Side-chain changes in a minibinder for pimeloyl-ACP methyl ester carboxylesterase

The target is pimeloyl-ACP methyl ester carboxylesterase from Actinomycetes.

Target sequence: MTEHFSHIVRGSGPGLLLAHGGGGSIEANYGPILDDLARTHTVVGPDYPGSGATPRRGPLDLDDLADGLVATAVSAGVERFTILGYSLGTAVAVRATTRHPSRVTGLVLTAGFAYPSHQMRLAVSVWRRLLSLGERELLARFVTYAAMGGGYLNALLASEVDAVLDGLVVPEGTPEQVDLVESVDTRAELGGVAVPALVIGTRQDLLAPVGLSRELADGIPGAGYVEIEAGHLMQVEARDAWLGEIRKFLAGVGG

Starting binder sequence: KKKRKFKDPATGREVTIEIDDDDSDPEDGILYTKLWIMGGLYEFRYDVDDNDVLSYVKKRKIR

Co-folded model of the target and the binder:
């Protein structure tokens, strides 16, 4: 069946499966590097329920997301793949690996977490409240403040800051995806990840503080670990550094 | 990619911008930049004065 999640398929070569963050989409979270990845890999990018063209589905379950992600890749003819996870997508990627070990050949986990720390729970509580009040402009300011690294943000022109704020996209399914951020806990299964893994921490991240990436790396046997001087939006803050670490890892996995 | 310094009128700070758009000609007062934002890639147009001070003109989504 090919009707699980709306998705993109680009490129040729070894499989890559992308897992996006809560309140995100493949275009929002991976757009800056998608064409580069597709030059050497067959990239599958599914949008979760309520993101992109995938219909909203009500409350989300981590097992269902992980299974849907894998099913989508398989439906596109990509039966084995490395998973790139970002933010909430790192938990989805870990769960997909532990539930489908014969499908997954490697993991790259960026700006991620195995569980929501107190700091993350506070940020989620503000995010959820602003969503419920329909305070789109204030939500944009809060998310930008928490997600974007201060070094990058302060170097932007005022017109660019305005564009960042005006460009916030809030997919319909954001409330359910944010609820999932607050409820995931993959700590008990990290030790079961039996594939090569790279964890990329984001030093200036106030939404998913870098300590959580360090915990991910410590929990996954043999994981590589690097840090980037960027916030949660390293896709734009440090695009070349992020892509470079991904490509270095992929070359090592036998791509 | 060619880097050049400009002045941000909002803060008075010097900013370094990589120029990789063939349509840019800062010596003729024209600068285009690109920035990924949540939901798309945008192109920004600036006027550049004789002191390299930027004035925002417009933006458009290109991806």
């Amino acid at each position: 069946m090919t009707e699980h999640f709306s998705h993109i398929v680009r490129g040729s070569g070894p499989g890559l499966l992308l897992a996006h963050g809560g309140g995100g989409s493949i275009e929002a979270n991976y757009g800056p590097i998608l064409d580069d990845l597709a030059r050497t890999h067959t990239v599958v990018g599914p949008d979760y329920p309520g993101s992109g063209a995938t219909p909203r589905r009500g409350p989300l379950d981590l097992d269902d997301l992980a299974d849907g992600l894998v099913a989508t890749a398989v439906s596109a003819g990509v039966e084995r793949f490395t998973i790139l996870g970002y933010s909430l997508g790192t938990a989805v990627a870990v769960r997909a690996t532990t539930r489908h070990p014969s499908r997954v050949t490697g993991l790259v986990l960026t700006a991620g977490f195995a569980y929501p720390s107190h700091q993350m729970r506070l940020a989620v509580s503000v995010w959820r409240r602003l969503l419920s009040l329909g305070e789109r402009e204030l939500l944009a300011r809060f998310v930008t403040y928490a997600a974007m690294g201060g070094g990058y943000l302060n170097a932007l022109l005022a017109s660019e800051v305005d564009a960042v704020l005006d460009g916030l996209v809030v997919p319909e399914g954001t409330p359910e995806q944010v609820d999932l951020v607050e409820s995931v806990d993959t700590r008990a299964e990290l030790g079961g990840v039996a594939v090569p893994a790279l964890v990329i921490g984001t030093r200036q991240d106030l939404l998913a503080p870098v300590g959580l990436s360090r915990e991910l790396a410590d929990g996954i046997p043999g994981a590589g670990y690097v840090e980037i001087e960027a916030g949660h939006l390293m896709q734009v803050e440090a695009r070349d550094a992020w892509l470079g670490e991904i490509r270095k890892f992929l070359a090592g996995v036998g791509g | 990619k060619k880097k050049r310094k400009f002045k941000d009128p909002a803060t008075g700070r010097e900013v370094t911008i990589e120029i990789d758009d063939d349509d840019s000609d800062p010596e003729d007062g024209i600068l285009y930049t690109k920035l990924w934002i949540m939901g798309g890639l945008y192109e920004f147009r600036y006027d550049v004065d004789d002191n390299d001070v930027l004035s925002y003109v417009k933006k458009r989504k290109i991806r």

All structures and outcomes described here are computed predictions, not measurements.

1. The starting design is the first reference. Leu35Ile alters a residue on binder strand 3 that rests against target Leu156 and Glu160. Predicted binding is essentially unchanged, and the reference stays. Ile35 keeps the Glu160 contact but loses Leu156, while binder Thr33 gains a hydrogen bond to Glu160. The loss and the gain may offset each other.

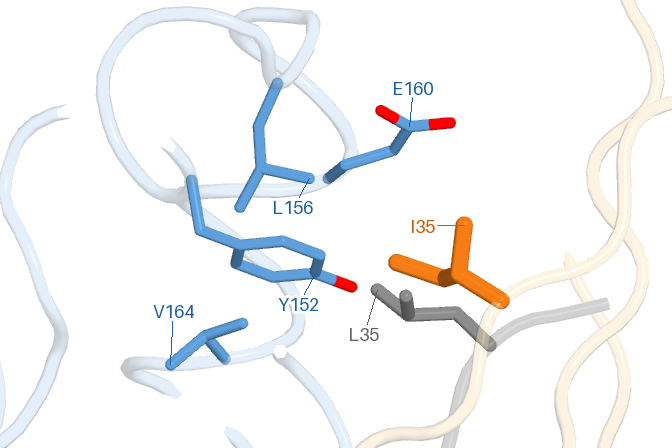
Leu35Ile, with the old side chain in gray, the new one in orange, and target Tyr152, Leu156, Glu160 and Val164 in blue. These views use one predicted model apiece and draw its polar contacts as dashes; the text follows the consensus of the predictions, so the two can differ.

2. Asp8Glu lengthens an acidic side chain on strand 1 that touches target Leu157. The change is predicted to improve binding, and this design becomes the reference. Glu8 retains the contact and adds a hydrogen bond to the backbone of target Ala158, and binder Thr33 bonds to target Glu160. A carboxylate is a good partner for a backbone amide, although either new bond could contribute.

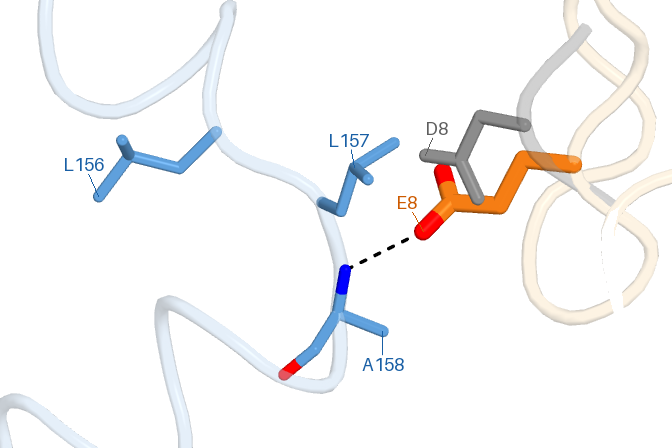
Asp8Glu beside target Leu156, Leu157 and Ala158.

3. Tyr56Trp enlarges a strand 5 ring that lies against target Ser159. The predicted effect is neutral, so tyrosine is retained. Trp56 meets the same serine and nothing more, which suggests that the extra ring area goes unused.

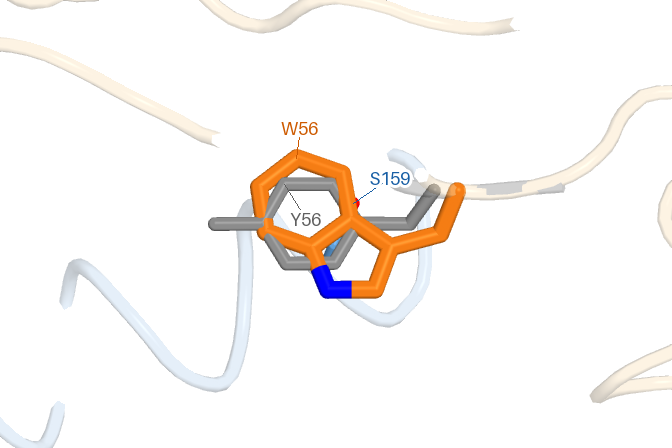
Tyr56Trp next to target Ser159.

4. Leu54Ala shortens a strand 5 side chain in contact with target Leu157. This is computed to be unfavorable and is not kept. Ala54 has no persistent contact with the target, so the likely cost is the loss of hydrophobic packing between the two leucines.

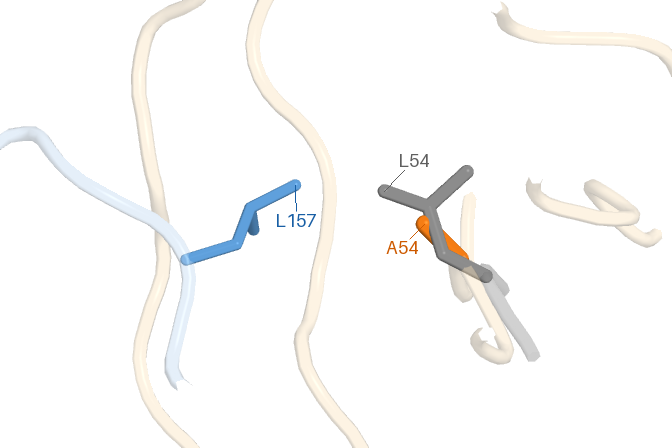
Leu54Ala with target Leu157.

5. Glu8Gln removes the charge from the residue that touches target Leu157 and bonds to the Ala158 backbone. The change is predicted to impair binding, and Glu8 stays. Gln8 makes both of the same contacts, so their presence alone does not explain the result. Charge may matter, since a neutral amide generally accepts hydrogen bonds less strongly than a carboxylate.

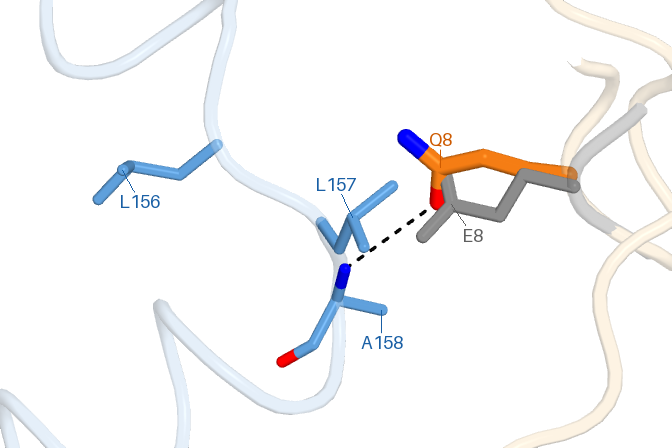
Glu8Gln alongside target Leu156, Leu157 and Ala158.

6. Met38Phe places a ring in a binder loop, where methionine only grazes target Ala28 and Gly167. Computed binding stays about level, and the reference is unchanged. Phe38 reaches target Val164, Gly167, Leu168 and Leu233. This broader hydrophobic contact brings no evident benefit, for reasons the contacts do not reveal.

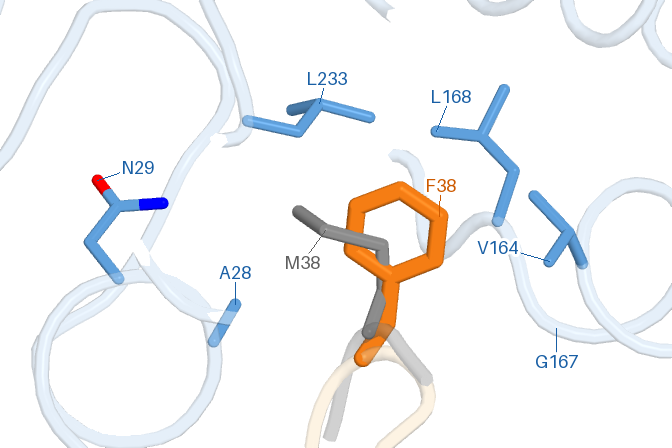
Met38Phe among target Ala28, Val164, Gly167, Leu168 and Leu233.

7. Arg13His replaces a strand 2 residue that hydrogen-bonds to the target backbone at Asn154 and Leu156. The step makes little difference to predicted binding and is not carried forward. His13 makes no lasting target contact, implying that the arginine bonds add little overall, perhaps because water can satisfy the same backbone groups.

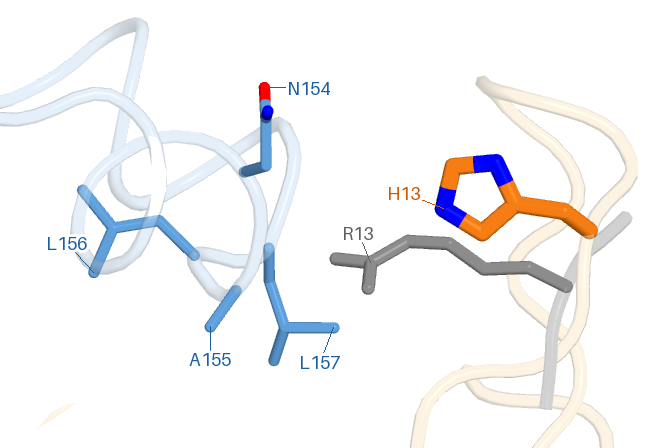
Arg13His near target Asn154, Ala155, Leu156 and Leu157.

8. Glu8Lys reverses the charge of the side chain that contacts target Leu157 and bonds to the Ala158 backbone. It is predicted to destabilize the complex greatly and is discarded. Lys8 still touches Leu157, but the Ala158 bond disappears, as do the bonds from binder Arg13 to target Asn154 and Leu156. The lysine side chain cannot accept a hydrogen bond and may also repel Arg13. The order of glutamate, then glutamine, then lysine is consistent with a preference for negative charge.

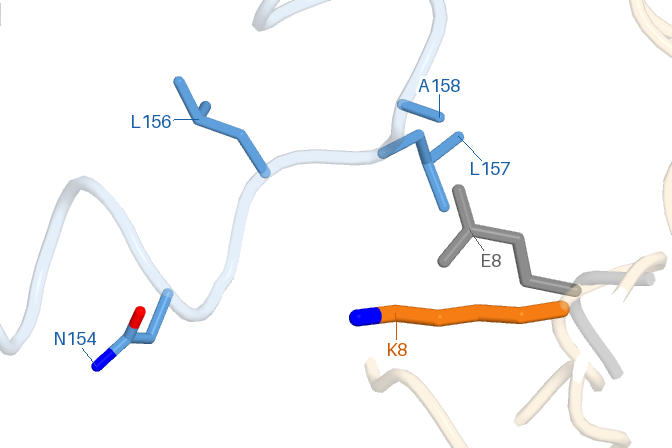
Glu8Lys with target Asn154, Leu156, Leu157 and Ala158.

9. Met38Asn puts a short polar side chain at the loop position that brushes target Ala28 and Gly167. The predicted effect is strongly positive, and the design becomes the reference. Asn38 rests against target Val169. That contact hardly accounts for so large a gain, given that phenylalanine touches more of the target without benefit. Asparagine may better suit the loop's conformation or its exposure to water.

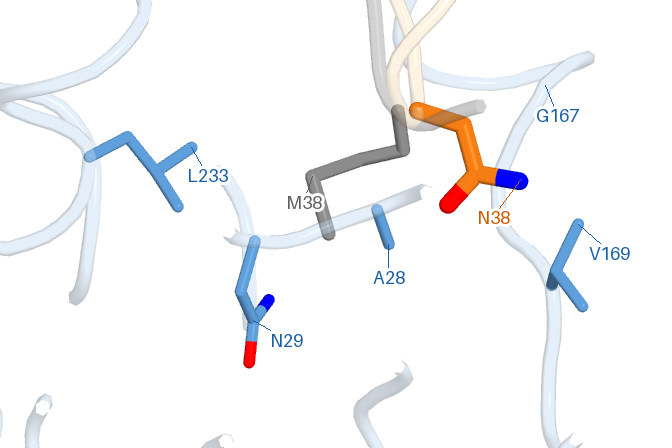
Met38Asn among target Ala28, Asn29, Gly167, Val169 and Leu233.

10. Tyr46Leu changes a strand 4 residue that lies against target Leu157 and hydrogen-bonds to Ser159. The change is predicted to impair binding, leaving the reference in place. Leu46 preserves the Leu157 contact but has no hydroxyl to offer Ser159. The missing bond is a plausible cause, though loss of the ring could also matter.

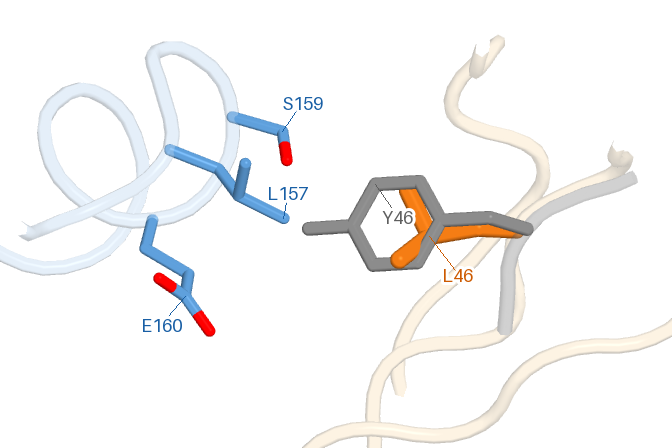
Tyr46Leu facing target Leu157, Ser159 and Glu160.

11. This step combines Glu8Asp/Pro9Lys/Trp36Tyr. In the reference, Glu8 touches target Leu157 and Ala158 and bonds to the latter's backbone, loop residue Pro9 has no regular target partner, and Trp36 on strand 3 meets target Pro32, Val236 and Arg239. Together the changes are computed to be favorable, and all three enter the reference. Asp8 holds the Leu157 contact and the Ala158 bond, so the shorter acid can also reach the backbone in this setting. Lys9 remains without a steady partner, Tyr36 keeps Pro32 and Arg239 but not Val236, and binder Arg13 loses its bond to target Leu156. These contacts do not explain the gain, and no single change can be credited.

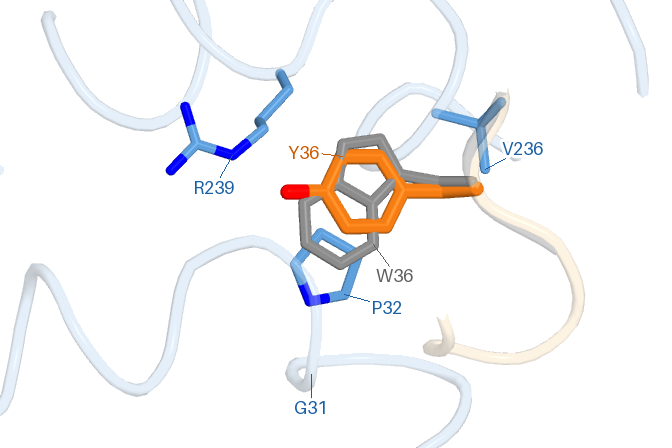
Trp36Tyr beside target Gly31, Pro32, Val236 and Arg239.

12. Lys59Trp exchanges a flexible strand 5 side chain, which leans on target Ala163, for a bulky ring. The predicted effect is negative, and lysine stays. Trp59 has no sustained contact with the target. The rigid indole probably cannot settle where the slender lysine chain does.

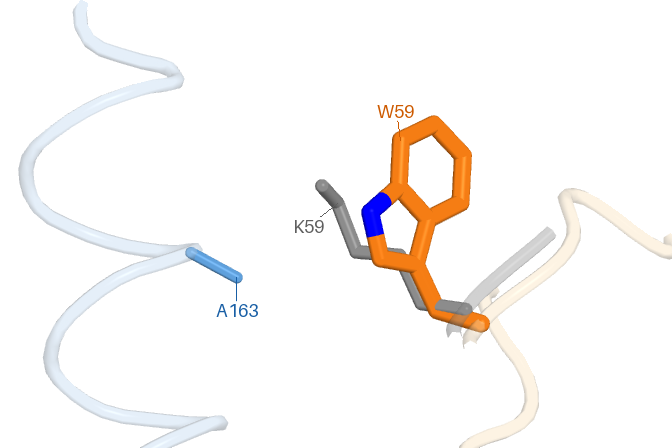
Lys59Trp with target Ala163.

13. Ala10Ser/Leu35Tyr/Phe44His adds polar groups at three binder positions. Loop residue Ala10 skims target Ala158, Leu35 now contacts target Tyr152 and Glu160, and Phe44 on strand 4 covers target Glu160 and Ala163. The combination is predicted to impair binding severely and is dropped. Ser10 remains marginal, Tyr35 moves to Ala163, and His44 meets Ser159 and Glu160. Binder Ile37 gains target Gly167, while binder Lys59 loses Ala163. The pattern suggests disturbed packing along this target helix, but the responsible change is not isolated.

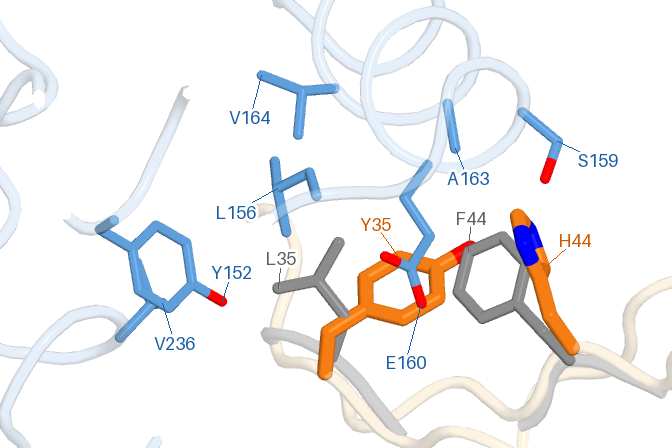
Leu35Tyr/Phe44His with target Tyr152, Leu156, Ser159, Glu160 and Ala163.

14. Tyr56Gln replaces the ring lying against target Ser159 with a flexible amide. This is predicted to destabilize the complex and is not adopted. Gln56 still reaches Ser159, but binder Lys59 no longer touches target Ala163. Since tryptophan is tolerated here, an aromatic face may provide better packing or help to position nearby side chains.

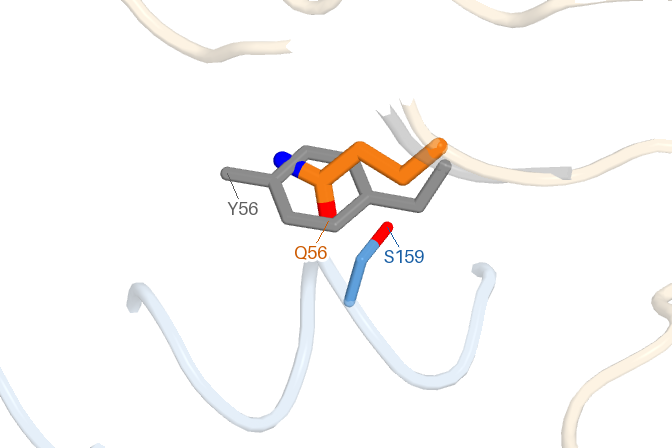
Tyr56Gln next to target Ser159.

15. Val15Met extends a strand 2 residue that contacts target Leu157. No appreciable change in binding is predicted, and valine remains. Met15 touches target Ala155 as well as Leu157, and binder Arg63 gains a hydrogen bond to the backbone of target Gly31 and a salt bridge to Asp35. These additions may be worth little because they require ordering a flexible side chain and the end of the binder.

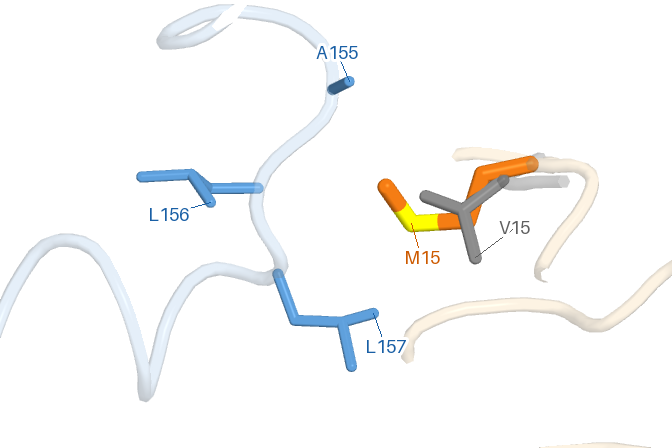
Val15Met near target Ala155, Leu156 and Leu157.

16. Tyr36Phe removes the hydroxyl from the ring that sits against target Pro32 and Arg239. The change is computed to be neutral, so the reference keeps tyrosine. Phe36 has the same partners, while binder Arg63 comes close to the similarly charged Arg239. The ring, more than its hydroxyl, appears to supply the useful contact.

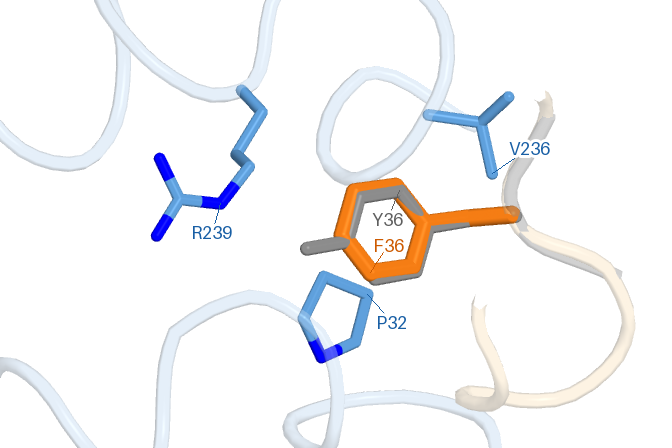
Tyr36Phe beside target Pro32, Val236 and Arg239.

17. Val15Thr/Leu35Tyr/Gly39Glu involves two strands and a loop. Val15 touches target Leu157, Leu35 contacts target Tyr152 and Glu160, and Gly39 lightly brushes target Glu27, Ala28, Gly31 and Pro32. The predicted effect is strongly negative, and none of the changes is kept. Thr15 trades its Leu157 contact for a bond to the backbone of target Ala155, Tyr35 meets target Tyr152 and Leu156, and Glu39 bonds to target Ser25 while lying against Glu27 and Ala28. Binder Tyr36 leaves target Arg239, touches Gly31 and bonds to both the backbone and side chain of Glu27. Lost hydrophobic packing, crowding at position 35 or repulsion between the glutamates could each outweigh the new bonds.

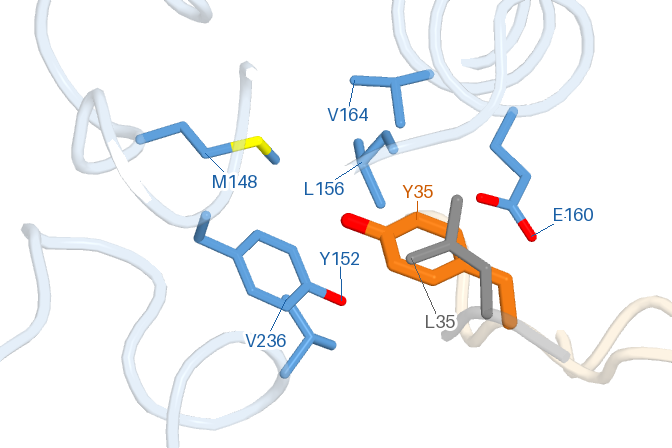
Leu35Tyr among target Met148, Tyr152, Leu156, Glu160, Val164 and Val236.

18. Asp8Phe/Arg13Gln/Leu35Ala spans three strands. Asp8 touches target Leu157 and bonds to the Ala158 backbone, Arg13 now has no stable target contact, and Leu35 rests against target Tyr152 and Glu160. The set is computed to be highly unfavorable, and the reference stands. Phe8 touches Leu157 and Ala158 without the hydrogen bond, Gln13 contacts Leu157 and bonds to the backbone of target Leu156, and Ala35 scarcely reaches Tyr152. Binder Tyr46 gains a bond to Glu160, but binder Ile17 and Leu54 both lose Leu157. Removal of the acid and looser hydrophobic packing are plausible causes that this step cannot separate.

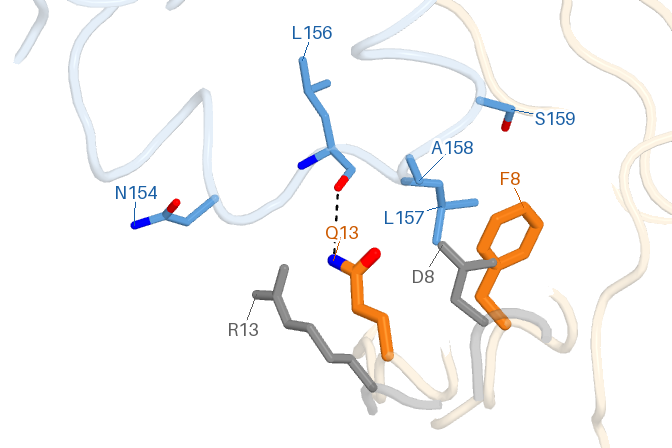
Asp8Phe/Arg13Gln with target Asn154, Leu156, Leu157, Ala158 and Ser159.

The best design is the reference established in step 11, which is predicted to bind far better than the start and has a confidently modelled interface. It carries Pro9Lys/Trp36Tyr/Met38Asn, with position 8 back at its original aspartate.

Final binder sequence: KKKRKFKDKATGREVTIEIDDDDSDPEDGILYTKLYINGGLYEFRYDVDDNDVLSYVKKRKIR

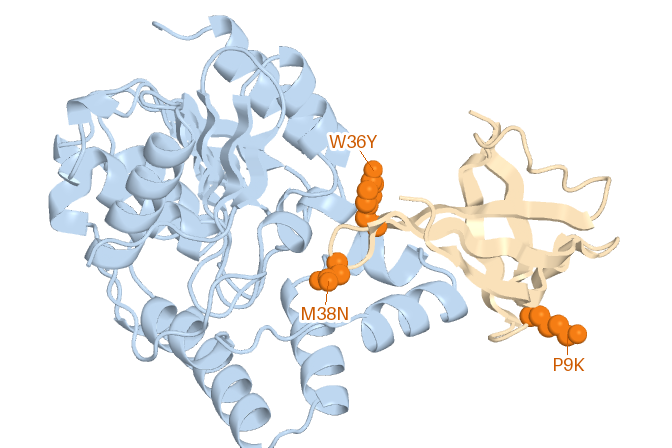
The whole final complex, with the target in pale blue, the binder in pale orange and the Pro9Lys/Trp36Tyr/Met38Asn side chains as orange spheres.

The predictions favor a binder that surrounds target Leu157 with hydrophobic side chains, here Val15, Ile17, Tyr46 and Leu54, and offers the Ala158 backbone an acid at position 8. At target Ser159 they favor the hydrogen-bonding Tyr46 and an aromatic ring at position 56. Binder Leu35, Ile37, Phe44 and Lys59 cover the surface formed by target Tyr152, Glu160 and Ala163, with binder Thr33 bonding to Glu160. A medium aliphatic residue appears suitable at position 35, although tyrosine and alanine are tested only alongside other changes. Target Pro32 and Arg239 accept either tyrosine or phenylalanine at position 36, and asparagine at loop position 38, beside target Val169, gives the largest predicted gain of any single change.

The predictions disfavor a neutral or positive residue at position 8, shortening Leu54, replacing the rings at 46 and 56 with nonaromatic side chains, and placing tryptophan at 59. Additional contacts alone do not reliably improve predicted binding, and the designs that gain hydrogen bonds while giving up packing around target Leu157 fare much worse.